# An antibody at the methionine patch of ZapA

A methionine lies on a helix of ZapA, with hydrophobic neighbors just before it and acidic ones just after. Our target is this cell division protein from Alphaproteobacteria, and our binder is an antibody Fv. Structures and outcomes alike are computed, and none has been confirmed by experiment.

Target: MSEVEVAINGRKYQIACDDGQEAHLNRLGEYVDRRVKELVTAVGQVGDSRLLVMVSLMIADELAESSSDSKPSTSEADLSVSSEQLEDRVSEIVDAAAARIEAATAGIAAKAVL

Starting Fv: VH: QVQLVQSGAEVKKPGSSVKVSCKASGGSISRSIVSWVRQAPGQGLEWMGWILLIFGIENYAQKFQGRVIITADESSNTAYMELNSLKSEDTAVYYCAKKENKSKRIRSLFVGRILDIWGQGTMVTVSS VL: DIVLTQTPLSLPVSLGDQASISCRSSQSEPDTSFLNDLHWYLQKPGQSPKLLIYKVSNRASGVPDRFSGSGSGTDFTLKISRVEAEDLGVYFCSQNGGGLETTFGAGTKLELK

The predicted pose of the binder on its target:
Amino acid sequence: MSEVEVAINGRKYQIACDDGQEAHLNRLGEYVDRRVKELVTAVGQVGDSRLLVMVSLMIADELAESSSDSKPSTSEADLSVSSEQLEDRVSEIVDAAAARIEAATAGIAAKAVL
Amino acid sequence: QVQLVQSGAEVKKPGSSVKVSCKASGGSISRSIVSWVRQAPGQGLEWMGWILLIFGIENYAQKFQGRVIITADESSNTAYMELNSLKSEDTAVYYCAKKENKSKRIRSLFVGRILDIWGQGTMVTVSS
Amino acid sequence: DIVLTQTPLSLPVSLGDQASISCRSSQSEPDTSFLNDLHWYLQKPGQSPKLLIYKVSNRASGVPDRFSGSGSGTDFTLKISRVEAEDLGVYFCSQNGGGLETTFGAGTKLELK
């Protein structure tokens, strides 16, 4: 059992891992930290909880695209493949995920919005 | 085609408030950064603030902090800028602007402060 | 606080001239991730601003290739290879700062001699 220290937006997290997984977790941490830095450039230091929720949703959104055999690189890609109801579904998922994470990280009753 | 249509010209007295609306058509206002920029007669462009409604984020220029309130209403697809305690120096054309967002991907928010769609402008005149 | 300094403030030209407009950022180099978030707008009389160039050198849709942007660090340039009458107006550079502010330069008026 080993530990790695992952820095995300200047905050350090100790993560236990199996021996030999240290380099892998360091690379994953660096990837997440890069996404957070990009996001801070776009929307500012809006709080670690909010930033991590936004990064998690961005990564999940990119993963959903990769699972559909779509282009992996562009966030500008049009999602016009499906019905207009897909927009509503995505919005609901984002709102629900944000509310759950904010309640869990803050220890306070869930907010209605991020 | 995304369009931003703003409310009409207003004449206001010093000390009062103004609320300018910016209605989007052809795209969602809640999923894009909507910026507010003003221009006094014969002067340059001055950024006032922006809103990203879906994440509940608003940011204001330090000069306007405490006097400006930027909001948005998803159901009417409309953003608003309210400027309080008006002074004659606040006489300007007020613009809303945003990036045309053809992608619904969350990463597209990272370019949302590049302003390629502008409203027609709202003249606000502050005079006694 | 970012200050964008445009020079010249007024640029008289003849049609067909080459024109060059400078934008200098007060932002120092330590956080370079947003220094290239520099854009150019043209505002013609009585109109809203229009995006010409985004992220230093990328032309917006429909912008003729006689417009080019360049620069790095704190110094940026917009060039017009052959000025046409439709190019007259006020040019603004803009930069998005890491502290969430957006700053505009004071503008450069491109006008006939």

H: and L: mark the antibody's heavy and light chains, each numbered sequentially; unprefixed residues belong to ZapA. That methionine is Met58. Each design is built on the running best and compared with it.

## CDR-H3 and the helical face

Q: H:Arg105 forms salt bridges with Asp61 and Glu65, while H:Phe110 rests against Leu39, Ala42 and Met58. Is H:R105Y + H:F110Y predicted to impair binding?

A: Yes, predicted binding is impaired, and the starting design stays. The variant cannot be placed reliably. Losing a charge or burying a hydroxyl could each be responsible.

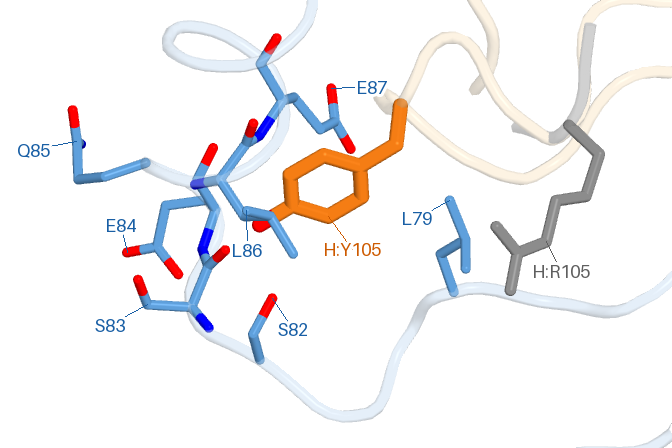
H:R105Y near Ser83, Glu84 and Glu87, with the old side chain gray, the new one orange and target residues blue. In every panel, a dashed line is a polar contact in that particular model; some don't hold up in repeat predictions, and the text doesn't count them.

Q: Neither H:Leu109 nor H:Val111 consistently touches ZapA. Is H:L109I + H:V111F expected to enhance or reduce affinity?

A: It is expected to enhance it, and this becomes the running best. H:Phe111 reaches Glu38, Leu39 and Ala42, while H:Ile109 stays clear. The pose shifts, and H:Arg107 loses its salt bridge to Glu62. The larger ring plausibly covers surface that valine cannot reach, though neither mutation is tested alone.

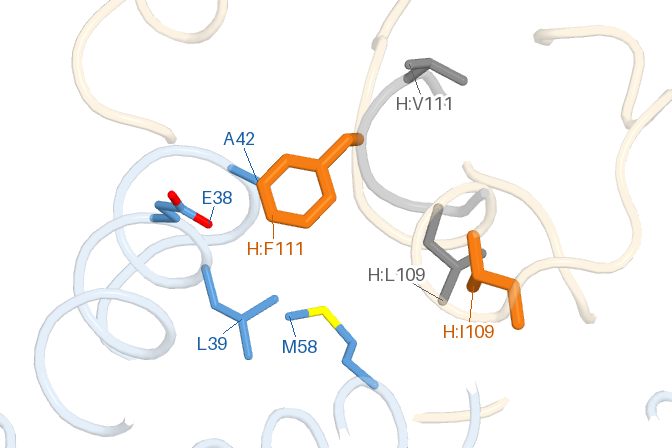
H:L109I + H:V111F with Glu38, Leu39, Ala42 and Met58.

Q: Next to the salt-bridging H:Arg105, H:Ile106 contacts Leu57, Met58 and Asp61, with a backbone hydrogen bond to Asp61. Can H:R105Y + H:I106K out-bind the running best in the prediction?

A: No, it falls far short, and no dependable pose emerges. The pair removes the arginine's salt bridges and puts a charge where a hydrophobic side chain sat; both are probably costly.

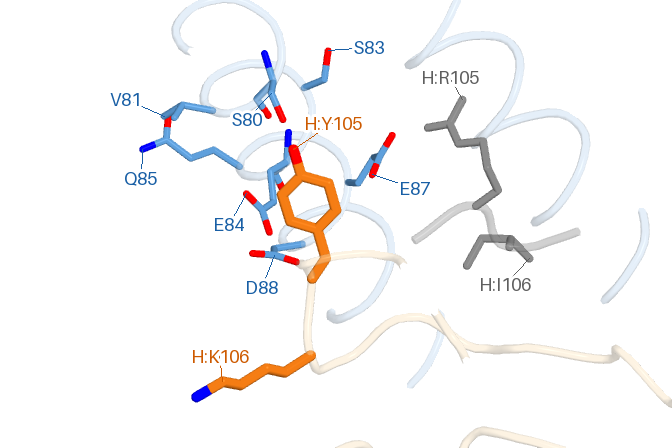
H:R105Y + H:I106K near Glu84, Glu87 and Asp88.

## Where CDR-H2 meets CDR-H3

Q: H:Phe55 lies against Met54 and Leu57, and its backbone hydrogen-bonds to Arg50. H:Ile106 shares Leu57 with it. Is H:F55H + H:I106V predicted to impair binding?

A: Yes, severely, and the modelled placement becomes uncertain. Histidine is more polar and valine shorter, so both may weaken the cover over this greasy strip.

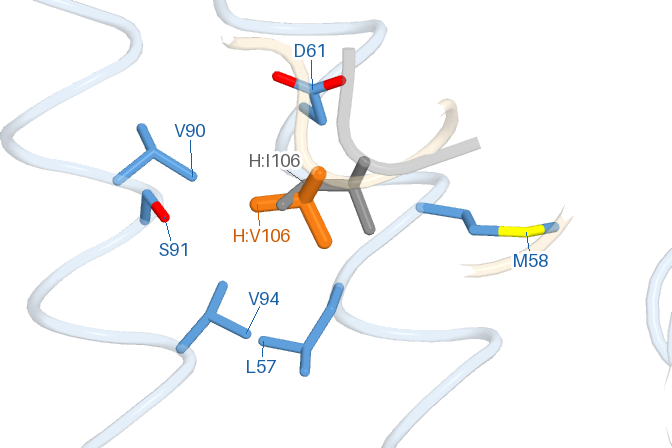
H:I106V with Leu57, Met58, Asp61 and Val90.

Q: H:Gly56 makes a backbone hydrogen bond to Arg50, and H:Arg107 pairs with Glu38 while sitting near the like-charged Arg35. Is H:G56K + H:R107H expected to enhance or reduce affinity?

A: It is expected to reduce it, and the pose is unresolved. Lysine may be repelled by Arg50, and the mostly neutral histidine is a poor substitute in a salt bridge.

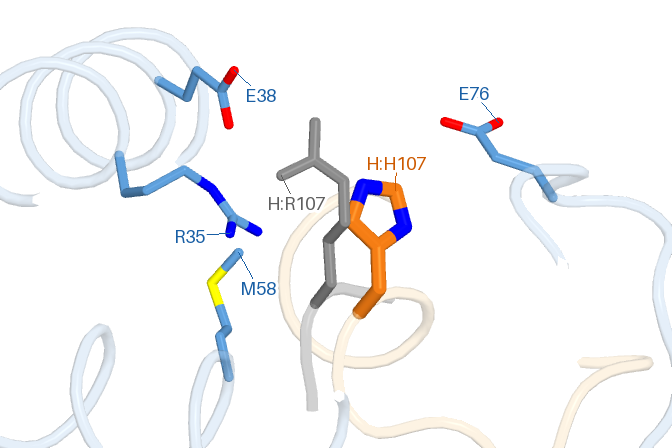
H:R107H with Arg35, Glu38 and Met58.

Q: H:Ile106 still sits against Leu57, Met58 and Asp61. Can H:I106L out-bind the running best in the prediction?

A: Yes, it can, and it is carried forward. Leucine keeps those contacts and the backbone hydrogen bond, and also reaches Val90. H:Arg107 regains Glu62, while H:Phe111 slips off Leu39. The two side chains are isomers, so shape probably matters: branching farther from the backbone seems to fit better.

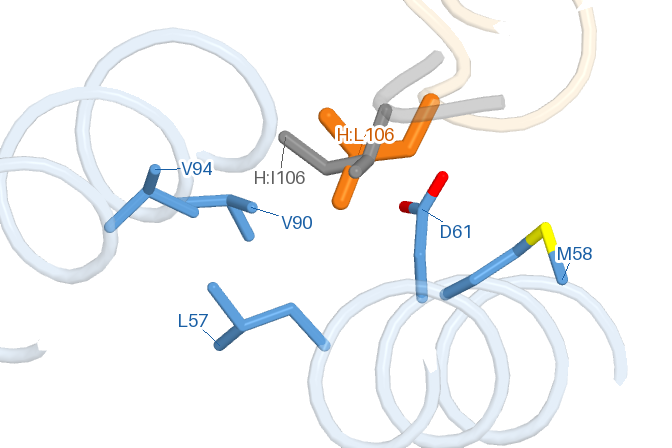
H:I106L with Leu57, Met58, Asp61 and Val90.

## The light chain and the central patch

Q: H:Gly56 holds Arg50 through its backbone, and L:Phe34 has no lasting contact. Is H:G56D + L:F34L predicted to impair binding?

A: No; predicted binding is left about the same, and the running best stands. H:Asp56 keeps the hydrogen bond and touches Thr105, while L:Leu34 meets Thr41. These additions may be too peripheral to matter.

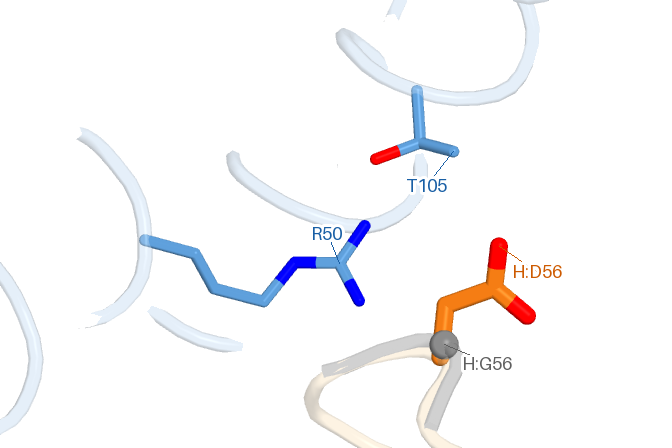
H:G56D with Arg50 and Thr105.

Q: H:Phe110 now nestles among Leu39, Met54 and Met58. Is H:F110H expected to enhance or reduce affinity?

A: It is expected to reduce it sharply, leaving no trustworthy pose. This mutation stands alone, so the loss belongs to this position. Histidine's polar nitrogens likely find no partners among leucine and methionines, a problem the earlier tyrosine's hydroxyl may share.

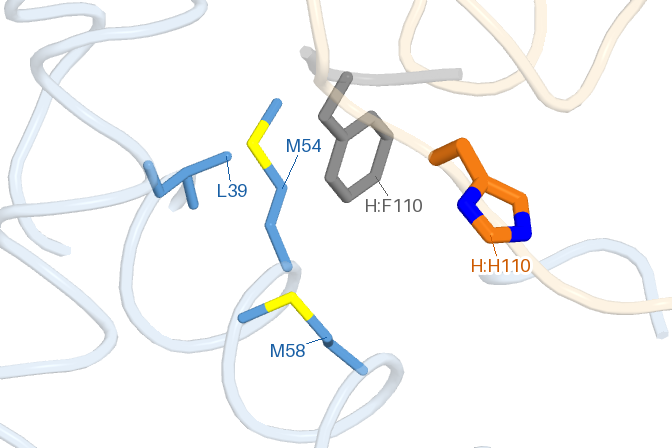
H:F110H with Leu39, Met54 and Met58.

Q: H:Arg107, still near Arg35, leans on Met58 and pairs with Glu62; L:Ala60 makes no steady contact. Can H:R107Y + L:A60Y out-bind the running best in the prediction?

A: No, it falls well short, with no settled placement. Both designs replacing H:Arg107 fare worse, suggesting that its charge is useful despite Arg35, although each carries another mutation.

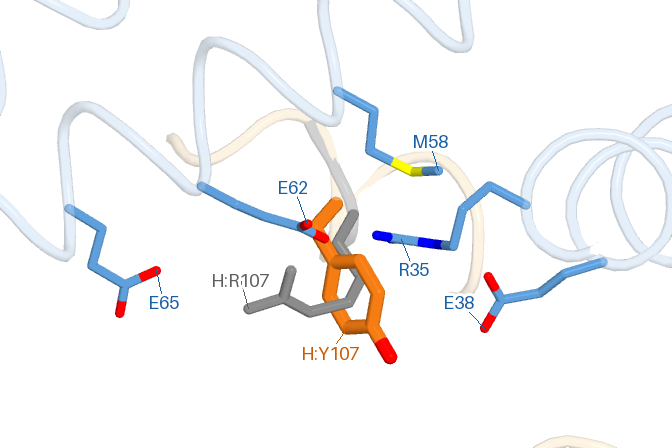
H:R107Y with Arg35, Glu38, Met58 and Glu62.

Q: L:Ser33, in CDR-L1, does not regularly touch the target. Is L:S33P predicted to impair binding?

A: No; predicted binding is essentially unchanged, and serine stays. Proline also remains out of contact, though H:Phe55 picks up Leu57. The loop apparently tolerates a stiffer backbone here.

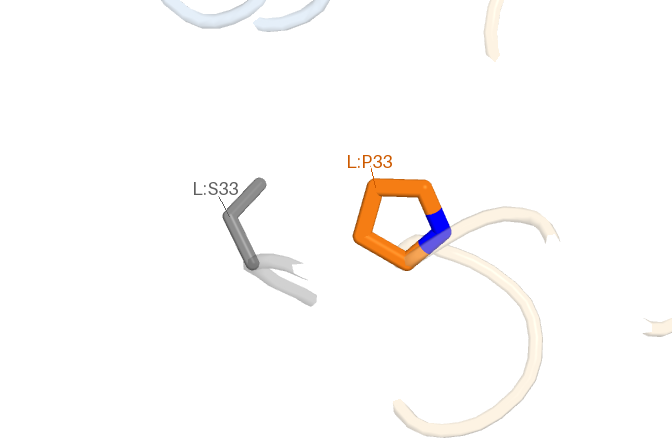
L:S33P, with no target residue close enough to draw.

Q: L:Phe34 likewise lacks a steady partner. Is L:F34L alone expected to enhance or reduce affinity?

A: It is expected to do neither, and is not kept. Leucine again touches Thr41, while H:Arg107 loses Glu62. Together with the earlier tie, this suggests that H:G56D is roughly neutral too.

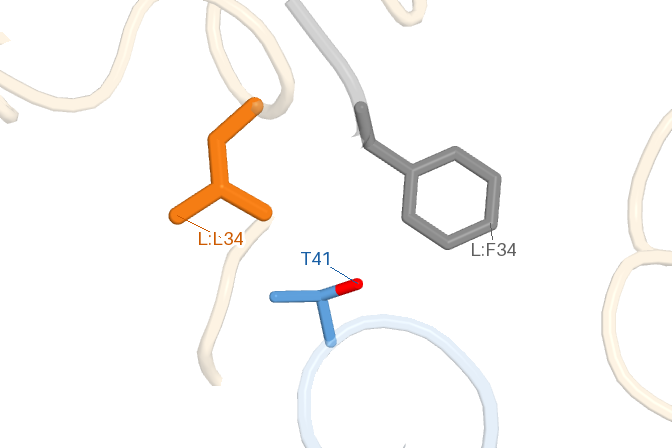
L:F34L with Thr41.

Q: H:Gly56 bonds to Arg50, and H:Phe110 contacts Leu39, Met54 and Met58. Can H:G56D + H:F110I out-bind the running best in the prediction?

A: Yes, it can, and both mutations are carried forward. H:Asp56 only grazes Arg50, and H:Ile110 retains Leu39 and Met58. H:Phe111 now reaches both of those too, and H:Arg105 gains a hydrogen bond to the Asp61 backbone, while H:Asn59 loses one to the Val43 backbone. Isoleucine, smaller but still nonpolar, may make room for the neighboring ring. That fits aspartate's apparent neutrality, though H:F110I is never tested alone.

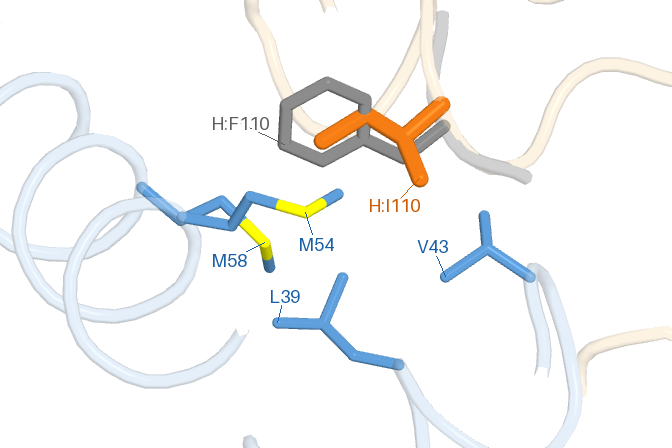
H:F110I with Leu39, Val43, Met54 and Met58.

## The edges of the interface

Q: In this running best, L:Phe34 rests against Glu38. Is L:F34I predicted to impair binding?

A: No; predicted binding stays level, and phenylalanine is retained. Isoleucine makes the same contact, so this spot seems indifferent among the hydrophobic side chains tried.

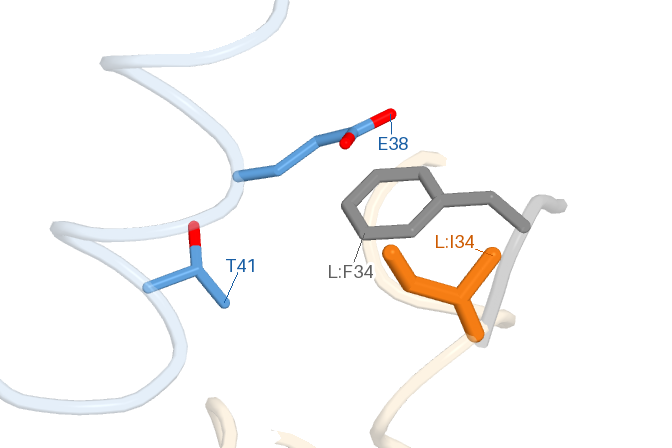
L:F34I with Glu38 and Thr41.

Q: H:Arg31 forms a salt bridge with Glu87. H:Lys104 forms one with Asp88, and lies against Glu84 and Glu87, hydrogen-bonding to their backbones. Is H:R31N + H:K104G expected to enhance or reduce affinity?

A: It is expected to enhance it, giving a new running best. Neither replacement keeps a steady contact. L:Phe34 moves from Glu38 to Ala42, H:Ile54 leaves Val94, and L:Leu35 leaves Ala42. These changes, mostly losses, do not explain the gain.

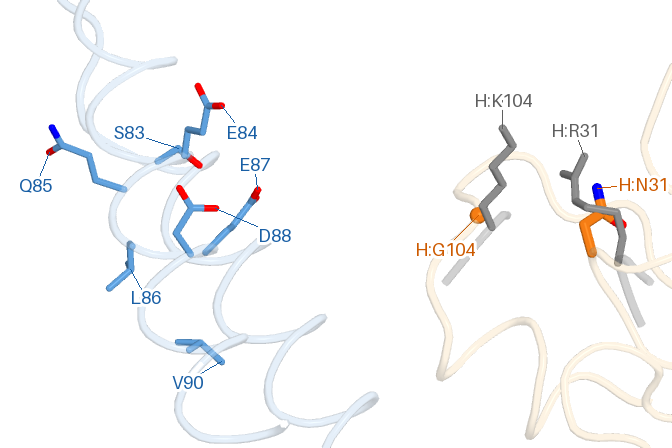
H:R31N + H:K104G with Glu84, Glu87 and Asp88.

Q: L:Ser33 now just brushes Glu38. Can L:S33P out-bind the running best in this setting's prediction?

A: No, it ties, and is not adopted. Proline sits more fully against Glu38, but this edge contact apparently adds little.

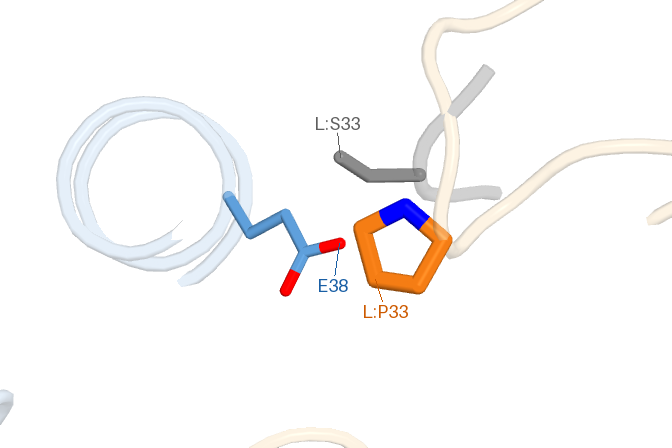
L:S33P with Glu38.

## What ZapA wants

The best design overall carries H:R31N + H:G56D + H:K104G + H:I106L + H:L109I + H:F110I + H:V111F. It is predicted to bind far better than the start, with moderate confidence in the modelled interface.

Final Fv: VH: QVQLVQSGAEVKKPGSSVKVSCKASGGSISNSIVSWVRQAPGQGLEWMGWILLIFDIENYAQKFQGRVIITADESSNTAYMELNSLKSEDTAVYYCAKKENKSGRLRSIIFGRILDIWGQGTMVTVSS VL: DIVLTQTPLSLPVSLGDQASISCRSSQSEPDTSFLNDLHWYLQKPGQSPKLLIYKVSNRASGVPDRFSGSGSGTDFTLKISRVEAEDLGVYFCSQNGGGLETTFGAGTKLELK

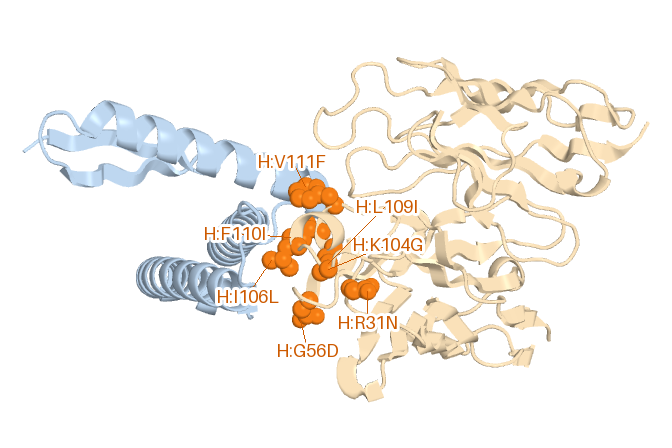
The final complex, with ZapA pale blue, the antibody pale orange and side chains that differ from the start as orange spheres.

The predictions favor nonpolar side chains around Met58: leucine at H:106 against Leu57, and isoleucine at H:110 beside phenylalanine at H:111 over Leu39. H:Phe55 and H:Ile57 extend that cover across Met54. H:Trp50 and L:Leu100 meet Val43, though they and H:Ile57 were never varied.

At the acidic border, the predictions favor keeping H:Arg105 opposite Asp61 and Glu65, and H:Arg107 opposite Glu38. The salt bridges to Glu87 and Asp88 appear dispensable, and the changes tried at L:33 and L:34 make little difference.

Above all, avoid histidine at H:110. Designs with other polar or charged residues in the hydrophobic patch, valine at H:106 or lysine at H:56 also fare worse, though that evidence comes from paired mutations.